Interviewer: The target is the phage gp6-like head-tail connector protein.

Target sequence: MAAVLVEYLDDSEPLTFKDVAAQCRIDDDDERDFIERIVIPSARQAAESKSGAAIRKARYVERIAVFPMQALSLSLGQVVRVESVVARISSSAATTTLDVSTYELVQLGRESLLAPLGECPWPNATAVTITYQAGIDLSRFPSVRSWMLLAAAWAYDHRELFAKGQALTAMPGGYAARCLRPSACRRGSDGGGSFE

Starting binder: MSVLEEFIEKLEKEEVTAEDIERVLAYLEEKARDPDLYRAAEMYSAMNAMEILEMMLEEGLEISPGARERLVQYLRIFAYVVEEHRKRQ

Modelled complex:
Amino acid sequence: MAAVLVEYLDDSEPLTFKDVAAQCRIDDDDERDFIERIVIPSARQAAESKSGAAIRKARYVERIAVFPMQALSLSLGQVVRVESVVARISSSAATTTLDVSTYELVQLGRESLLAPLGECPWPNATAVTITYQAGIDLSRFPSVRSWMLLAAAWAYDHRELFAKGQALTAMPGGYAARCLRPSACRRGSDGGGSFE
Amino acid sequence: MSVLEEFIEKLEKEEVTAEDIERVLAYLEEKARDPDLYRAAEMYSAMNAMEILEMMLEEGLEISPGARERLVQYLRIFAYVVEEHRKRQ
């Protein structure tokens, strides 16, 4: 089950109208609304989908049926902090918020893992709900910002292919893999590495 | 005005009802039967819009301002895609 966005924590998109206008050599503001409302969010959302990581910092909720035996691999990479873990323990109808001291967030390359602390594994529990904040630090991964800029510019120039969801797949196939690779979560939507 | 555009207006005014949400969910399901629109929905995460809408039904129609913004963004993008697809048929 994919993580569901609850709310943005960043006030704005990582790209601005000026960024896209400079890239596309747009001289006026006639299409500002289209670029700000369609092109820019589309490029950022596509980058998030292809990388398996949040880019615009946001709060997410992720539900799993049961805890794994060991560390839990979160669906999104670049998790910044875990706000809560709530679960129904031992078939009780009531839910319990786990004490934050009983787990830790572990970054393992591109993956974000939630590991239980101490000598005990996760409790026997169902209906696990994990609330967390995620968002790539673009200062550490400038190629992600560059990818989004080129994708936005390409989509702007090729609106026909963009409308069919084909604009980004028509970009050179290895470009997305090279630019988004540091932020990609291998367990995410790209599971098998079919994406070059 | 499309189903999505009407819903977006109600969503921004915080006047959405459960009936409105069910109508949008049915609309999204219908449009997803077209392979091109399904691919676009996956590419631009419109499936997450459906999850937000379902959560609203379960939680009494309330969402945070941030979640509303993302839902509006998803629906706007998909509405644009649907209209461009229609123009090319």

Designer: All the structures and binding outcomes here are computed, not measured.

Interviewer: Should the binder substitutions Tyr44→Val and Gln73→Trp be avoided?

Designer: As a pair, yes: predicted binding drops sharply. Tyr44 rests against the target's Ser42 and Phe162 and hydrogen-bonds to the latter's backbone, while Gln73 hydrogen-bonds to the target's Glu13 and Arg44. The variant cannot be placed reliably on the target. Valine probably lacks the reach and tryptophan the right polar groups, but either could be responsible.

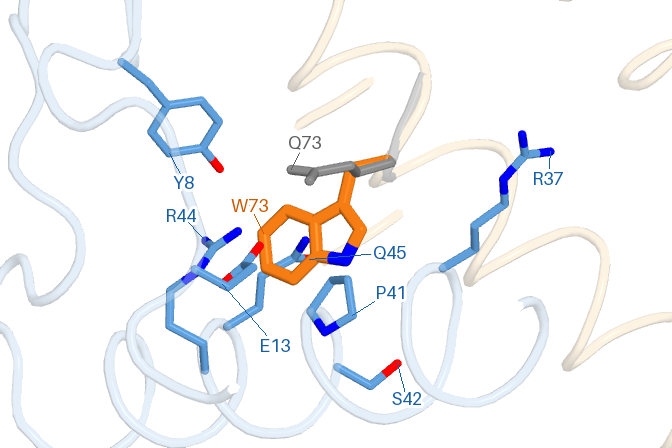
Gln73→Trp, with the old side chain gray, the new one orange, and target residues including Glu13 and Arg44 blue. The close-ups each come from a single predicted structure, whose polar contacts are dashed; some don't hold up in repeat predictions, and the text doesn't count them.

Interviewer: Is Met55→Arg with Gly66→Tyr and Arg88→Val a gain, a loss or neutral?

Designer: A large predicted loss, with no dependable bound structure. In the starting design, Met55 grazes the target's Val4, Gly66 lies beside its Val6 to Tyr8, and Arg88 leans on its Glu160. Tyrosine may crowd that strand, though this step cannot separate the three effects.

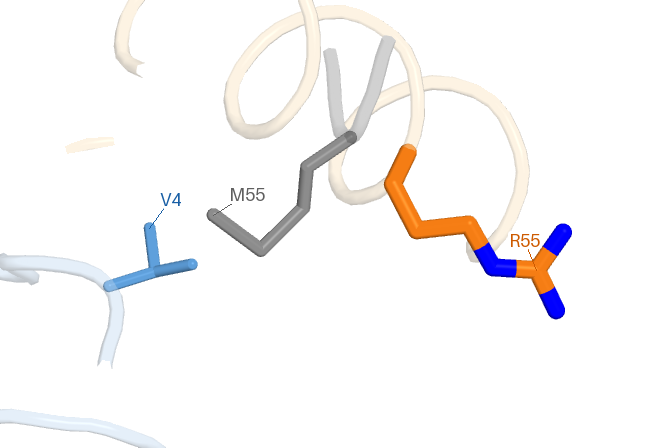
Met55→Arg beside the target's Val4.

Interviewer: After Ala67→Phe, how well does the design bind?

Designer: Probably far less well. Ala67 only brushes the target's Val6, and with phenylalanine no convincing complex emerges. I infer that there is too little room for a ring.

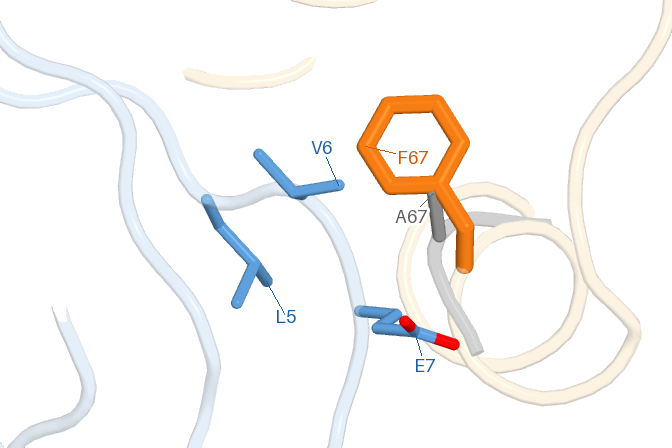
Ala67→Phe with the target's Leu5, Val6 and Glu7.

Interviewer: If the baseline acquires Met43→Trp, Ser64→Arg and Gln73→Asn, which way does binding move?

Designer: Steeply downward, in the prediction. Met43 sits against the target's Leu168, Ser64 hydrogen-bonds to its Val6 backbone, and Gln73 reaches its Glu13 and Arg44. Where the variant would sit is uncertain. Added bulk at 43 or 64, or the shorter amide at 73, could each disturb the fit.

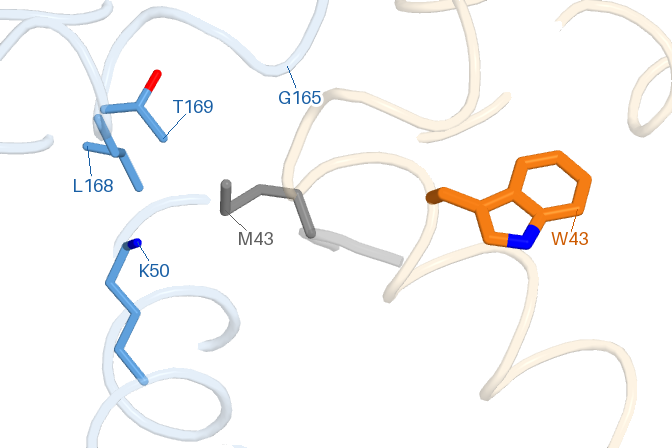
Met43→Trp among the target's Lys50, Gly165, Leu168 and Thr169.

Interviewer: Ser45→Gly: good idea or bad idea for binding?

Designer: Good idea: predicted affinity rises, and this becomes the baseline. The serine, in a binder loop, skims the target's Gln45 and Ser49; glycine skims only Gln45. Elsewhere, binder Asp36 and Arg39 settle against the target's Lys164 and Gly165, while binder Glu84 eases off its Ala163. Glycine's backbone freedom may let the neighboring helix seat better.

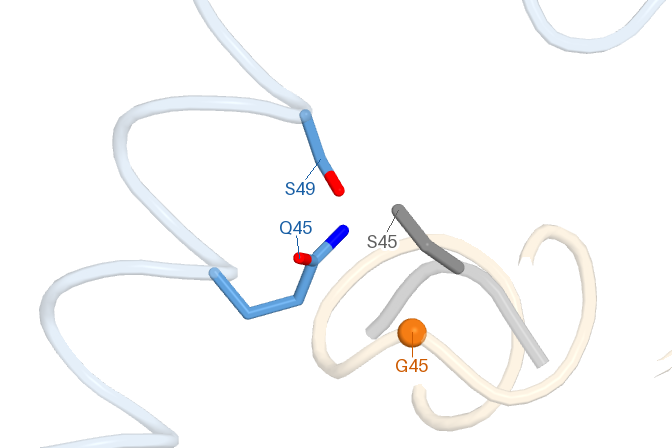
Ser45→Gly near the target's Gln45 and Ser49.

Interviewer: Should Arg70→Glu be avoided?

Designer: Not necessarily; it is predicted to be about neutral, so the baseline keeps arginine. Packing against the target's Leu5 gives way to a hydrogen bond with its Tyr8 and a salt bridge with its Arg44, while binder Tyr74 loses the target's Gln45. The new polar bonds may merely offset the lost packing.

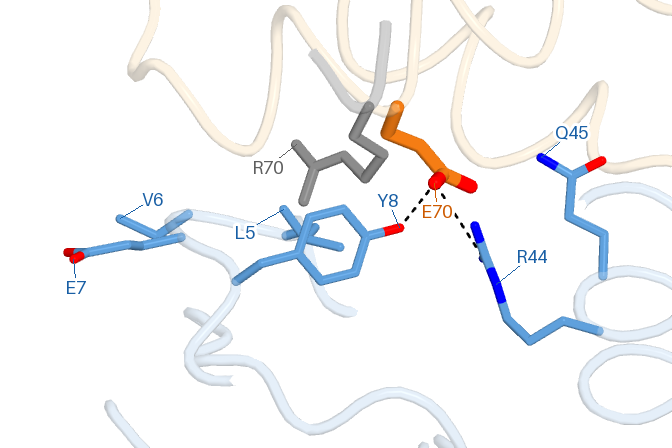
Arg70→Glu with target residues including Leu5, Tyr8 and Arg44.

Interviewer: How would you label Ala67→Gly: gain, loss or neutral?

Designer: A predicted loss. Alanine lightly touches the target's Val6, and glycine makes similarly faint contact with its Leu5 and Val6. Farther off, binder Ile77 loses the target's Ile38 and Pro41, and binder Arg39 its bond to the target's Lys164 backbone, although binder Arg88 gains its Ala163. Alanine may suit this helical position by being smaller than phenylalanine yet stiffer than glycine.

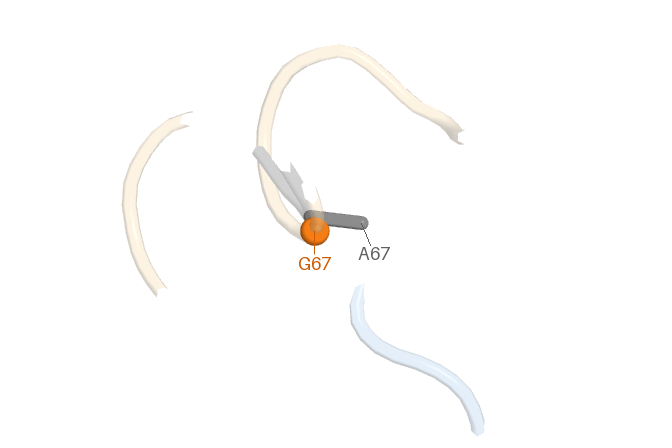
Ala67→Gly in the binder.

Interviewer: How well does it bind after Arg39→Asn, Glu59→Phe and Glu84→Met?

Designer: Less well, the prediction says. Arg39 hydrogen-bonds to the target's Lys164 backbone and lies along its Gly165 and Gln166, which asparagine hardly reaches. Phe59 forfeits a salt bridge to the target's Arg63, and binder Asp36 also lets go of its Lys164. Met84 gains packing against the target's Arg159 and Ala163, apparently too little to compensate.

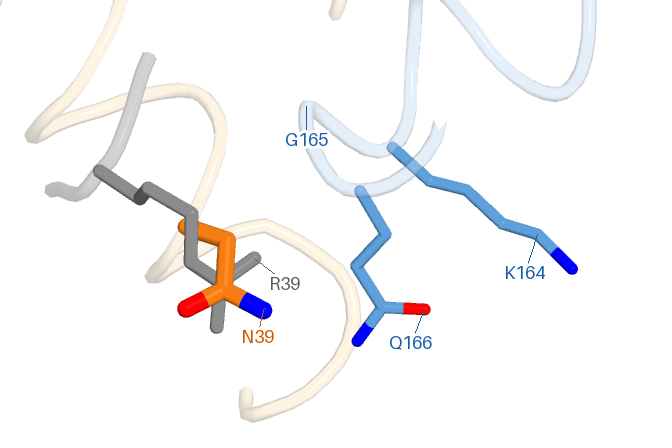
Arg39→Asn beside the target's Lys164, Gly165 and Gln166.

Interviewer: Suppose the baseline takes on Arg76→Lys. Where does binding go?

Designer: Far down, as computed. Arg76 lies against the target's Arg37 despite their like charges, and the lysine variant has no trustworthy placement. Since lysine keeps the charge, shape may be what matters: the flat ends of two arginines can stack.

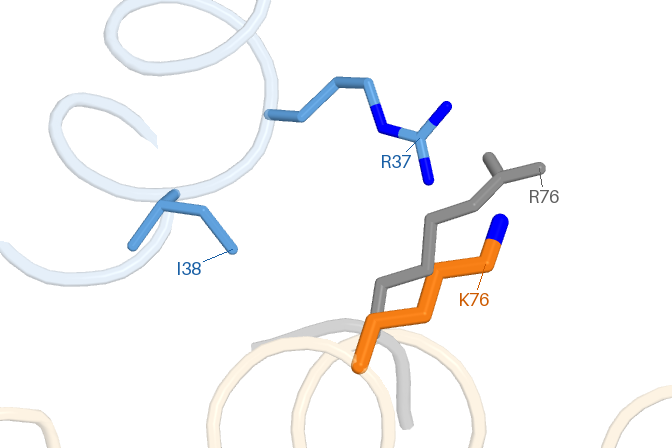
Arg76→Lys with the target's Arg37 and Ile38.

Interviewer: Glu51→Arg, Glu69→Asp and Arg70→Ala together: good idea or bad?

Designer: Good idea: predicted affinity rises greatly, and all three enter the baseline. Arg51 reaches the target's Ala2, where glutamate had no lasting partner. Position 69 holds no steady contact before or after. Ala70 keeps the contact with the target's Leu5 and adds its Tyr8.

Elsewhere, binder Asp36 and Ala40 meet the target's Phe162, binder Tyr44 trades that ring for a bond to the target's Leu161 backbone, and binder Arg39 releases the target's Lys164 and Gly165. A small residue at 70 may allow a closer approach, but no substitution can take sole credit.

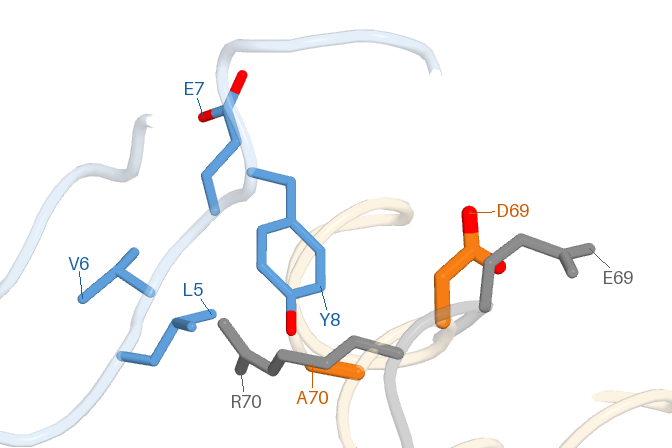
Arg70→Ala and Glu69→Asp along the target's Leu5 to Tyr8.

Interviewer: Is Tyr44→Ala with Tyr74→Phe something to avoid?

Designer: Yes, modelled binding falls a long way. Tyr44 contacts the target's Ser42, Ala46 and Leu161, whereas alanine offers just a backbone hydrogen bond to its Gln45. Phe74 loses tyrosine's packing on that same glutamine. The binder also sheds contacts with the target's Phe162 and Ser49, though it regains Gly165. Both steps that shrink Tyr44 fare badly, suggesting its ring matters, but neither isolates it.

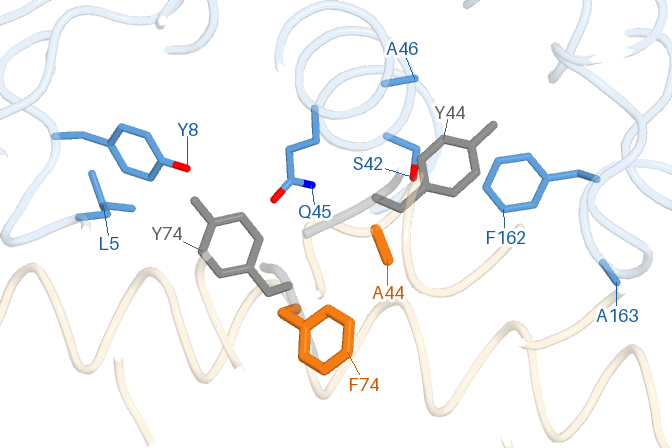
Tyr44→Ala and Tyr74→Phe with target residues including Ser42, Gln45, Ala46 and Phe162.

Interviewer: Gain, loss or neutral for Asn48→Val?

Designer: A large computed loss. Asn48 has no stable target contact in this baseline and the variant's placement is unresolved, so contacts don't explain it. Valine branches close to the backbone and may sit poorly in this helix.

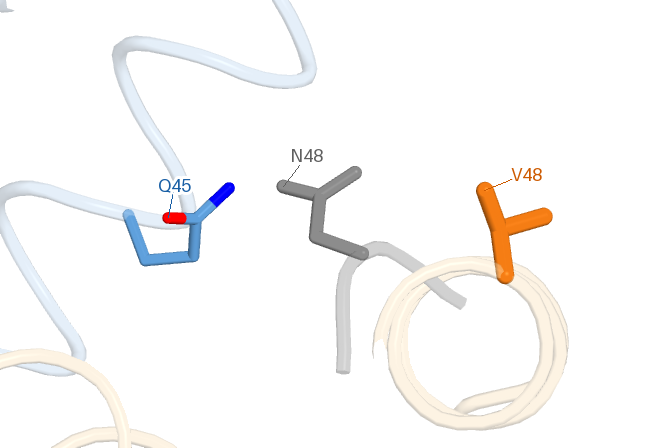
Asn48→Val near the target's Gln45.

Interviewer: And how well does it bind after Leu37→Gln?

Designer: It is expected to bind much less well. Leu37 has no persistent partner on the target, yet the variant yields no reliable complex. Again the contacts give no answer; leucine may support the binder's own fold.

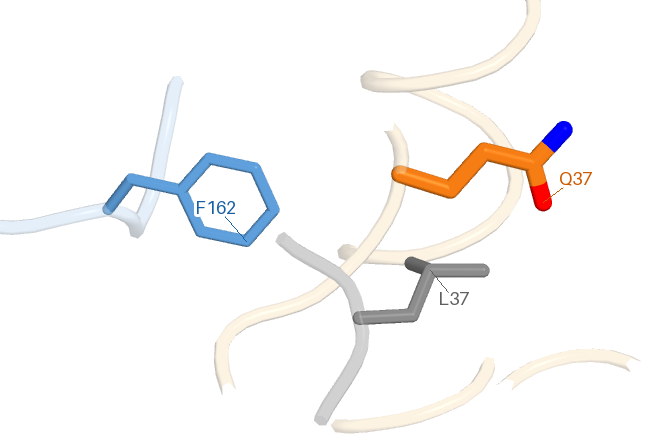
Leu37→Gln with the target's Phe162.

Interviewer: If the baseline acquires Ile52→Leu and Asp69→Glu, which direction does binding take?

Designer: Upward, by prediction, and both are carried forward. Ile52 only grazes the target's Val4 and Leu5, whereas leucine nestles against its Val6. The restored Glu69 now lies on the target's Tyr8 and forms a salt bridge with its Arg56, contacts the shorter aspartate lacks. Binder Arg39 recovers the target's Lys164 and Gly165, and binder Tyr44 replaces Asp36 and Ala40 against the target's Phe162. Either substitution could drive the gain.

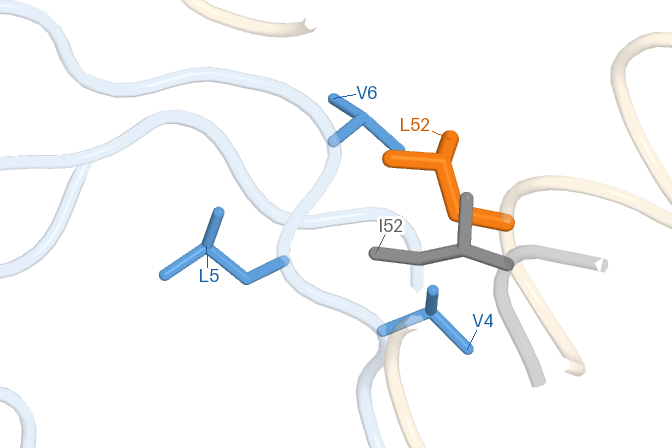
Ile52→Leu beside the target's Val4, Leu5 and Val6.

Interviewer: Ala40→Ser plus Glu69→Lys: good or bad for binding?

Designer: Bad; predicted binding drops heavily. Lys69 keeps neither contact with the target's Tyr8 and Arg56, plausibly because the arginine repels it. Ser40 presses on the target's Gly165, which alanine only brushes, but the binder shifts, losing the hold of its Arg39 and the backbone bond from its Glu42 to the target's Ser49. The charge reversal is a likely cause, though serine may contribute.

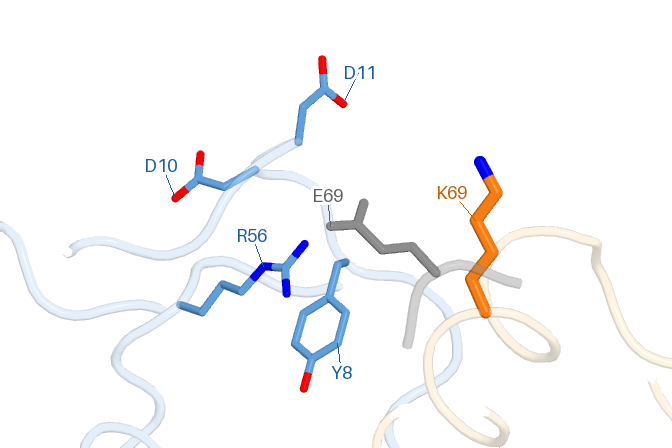
Glu69→Lys with the target's Tyr8, Asp10, Asp11 and Arg56.

Interviewer: Should Gly66→Tyr on its own be avoided?

Designer: Yes, computed binding is far weaker. In this baseline, Gly66 makes a backbone-to-backbone hydrogen bond with the target's Tyr8. Tyrosine merely skims that residue and the adjacent Glu7; the binder moves, and its Asp36 and Arg39 lose the target's Lys164 and Gly165. A bulky side chain probably keeps the backbones apart, which also fits the earlier step containing this substitution.

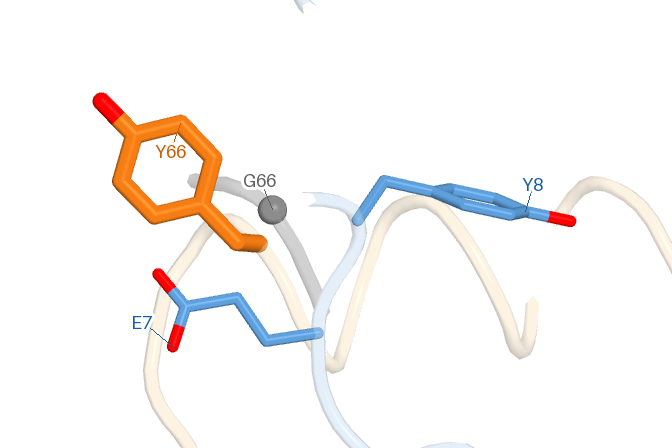
Gly66→Tyr beside the target's Glu7 and Tyr8.

Interviewer: Which design comes out best overall?

Designer: The one carrying Ser45→Gly, Glu51→Arg, Ile52→Leu and Arg70→Ala, with position 69 back at glutamate. It is predicted to bind far better than the start, with a confidently modelled interface.

Its sequence: MSVLEEFIEKLEKEEVTAEDIERVLAYLEEKARDPDLYRAAEMYGAMNAMRLLEMMLEEGLEISPGAREALVQYLRIFAYVVEEHRKRQ

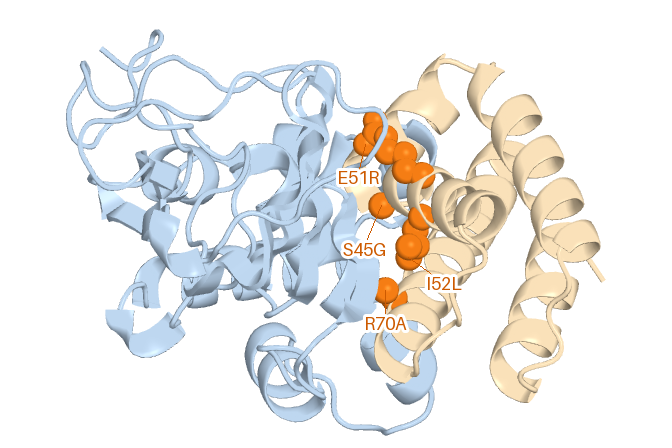
The whole final complex, with the target pale blue, the binder pale orange and side chains that differ from the start as orange spheres.

Interviewer: What does this target want from a binder?

Designer: Along the target's strand from Val4 to Tyr8, the predictions favor a close fit: small binder residues at Gly66, Ala67 and probably Ala70, nonpolar packing from Leu52 and Met55, and Asn48, which in the final complex hydrogen-bonds to the target's Leu5 backbone. Acidic binder residues at 59 and 69 pair with the target's Arg63 and Arg56.

Against the target's helices, they favor keeping the binder's aromatic Tyr44, polar Gln73, and arginines at 39 and 76, with a flexible glycine at 45. Binder Ile77, Tyr80 and Val81 cover the nonpolar patch around the target's Ile38 and Phe162, though no step varies them.

They disfavor rings at binder positions 66 and 67, glycine at 67, lysine at 76 and probably at 69, and glutamine in place of Leu37, even though that leucine makes no steady contact with the target.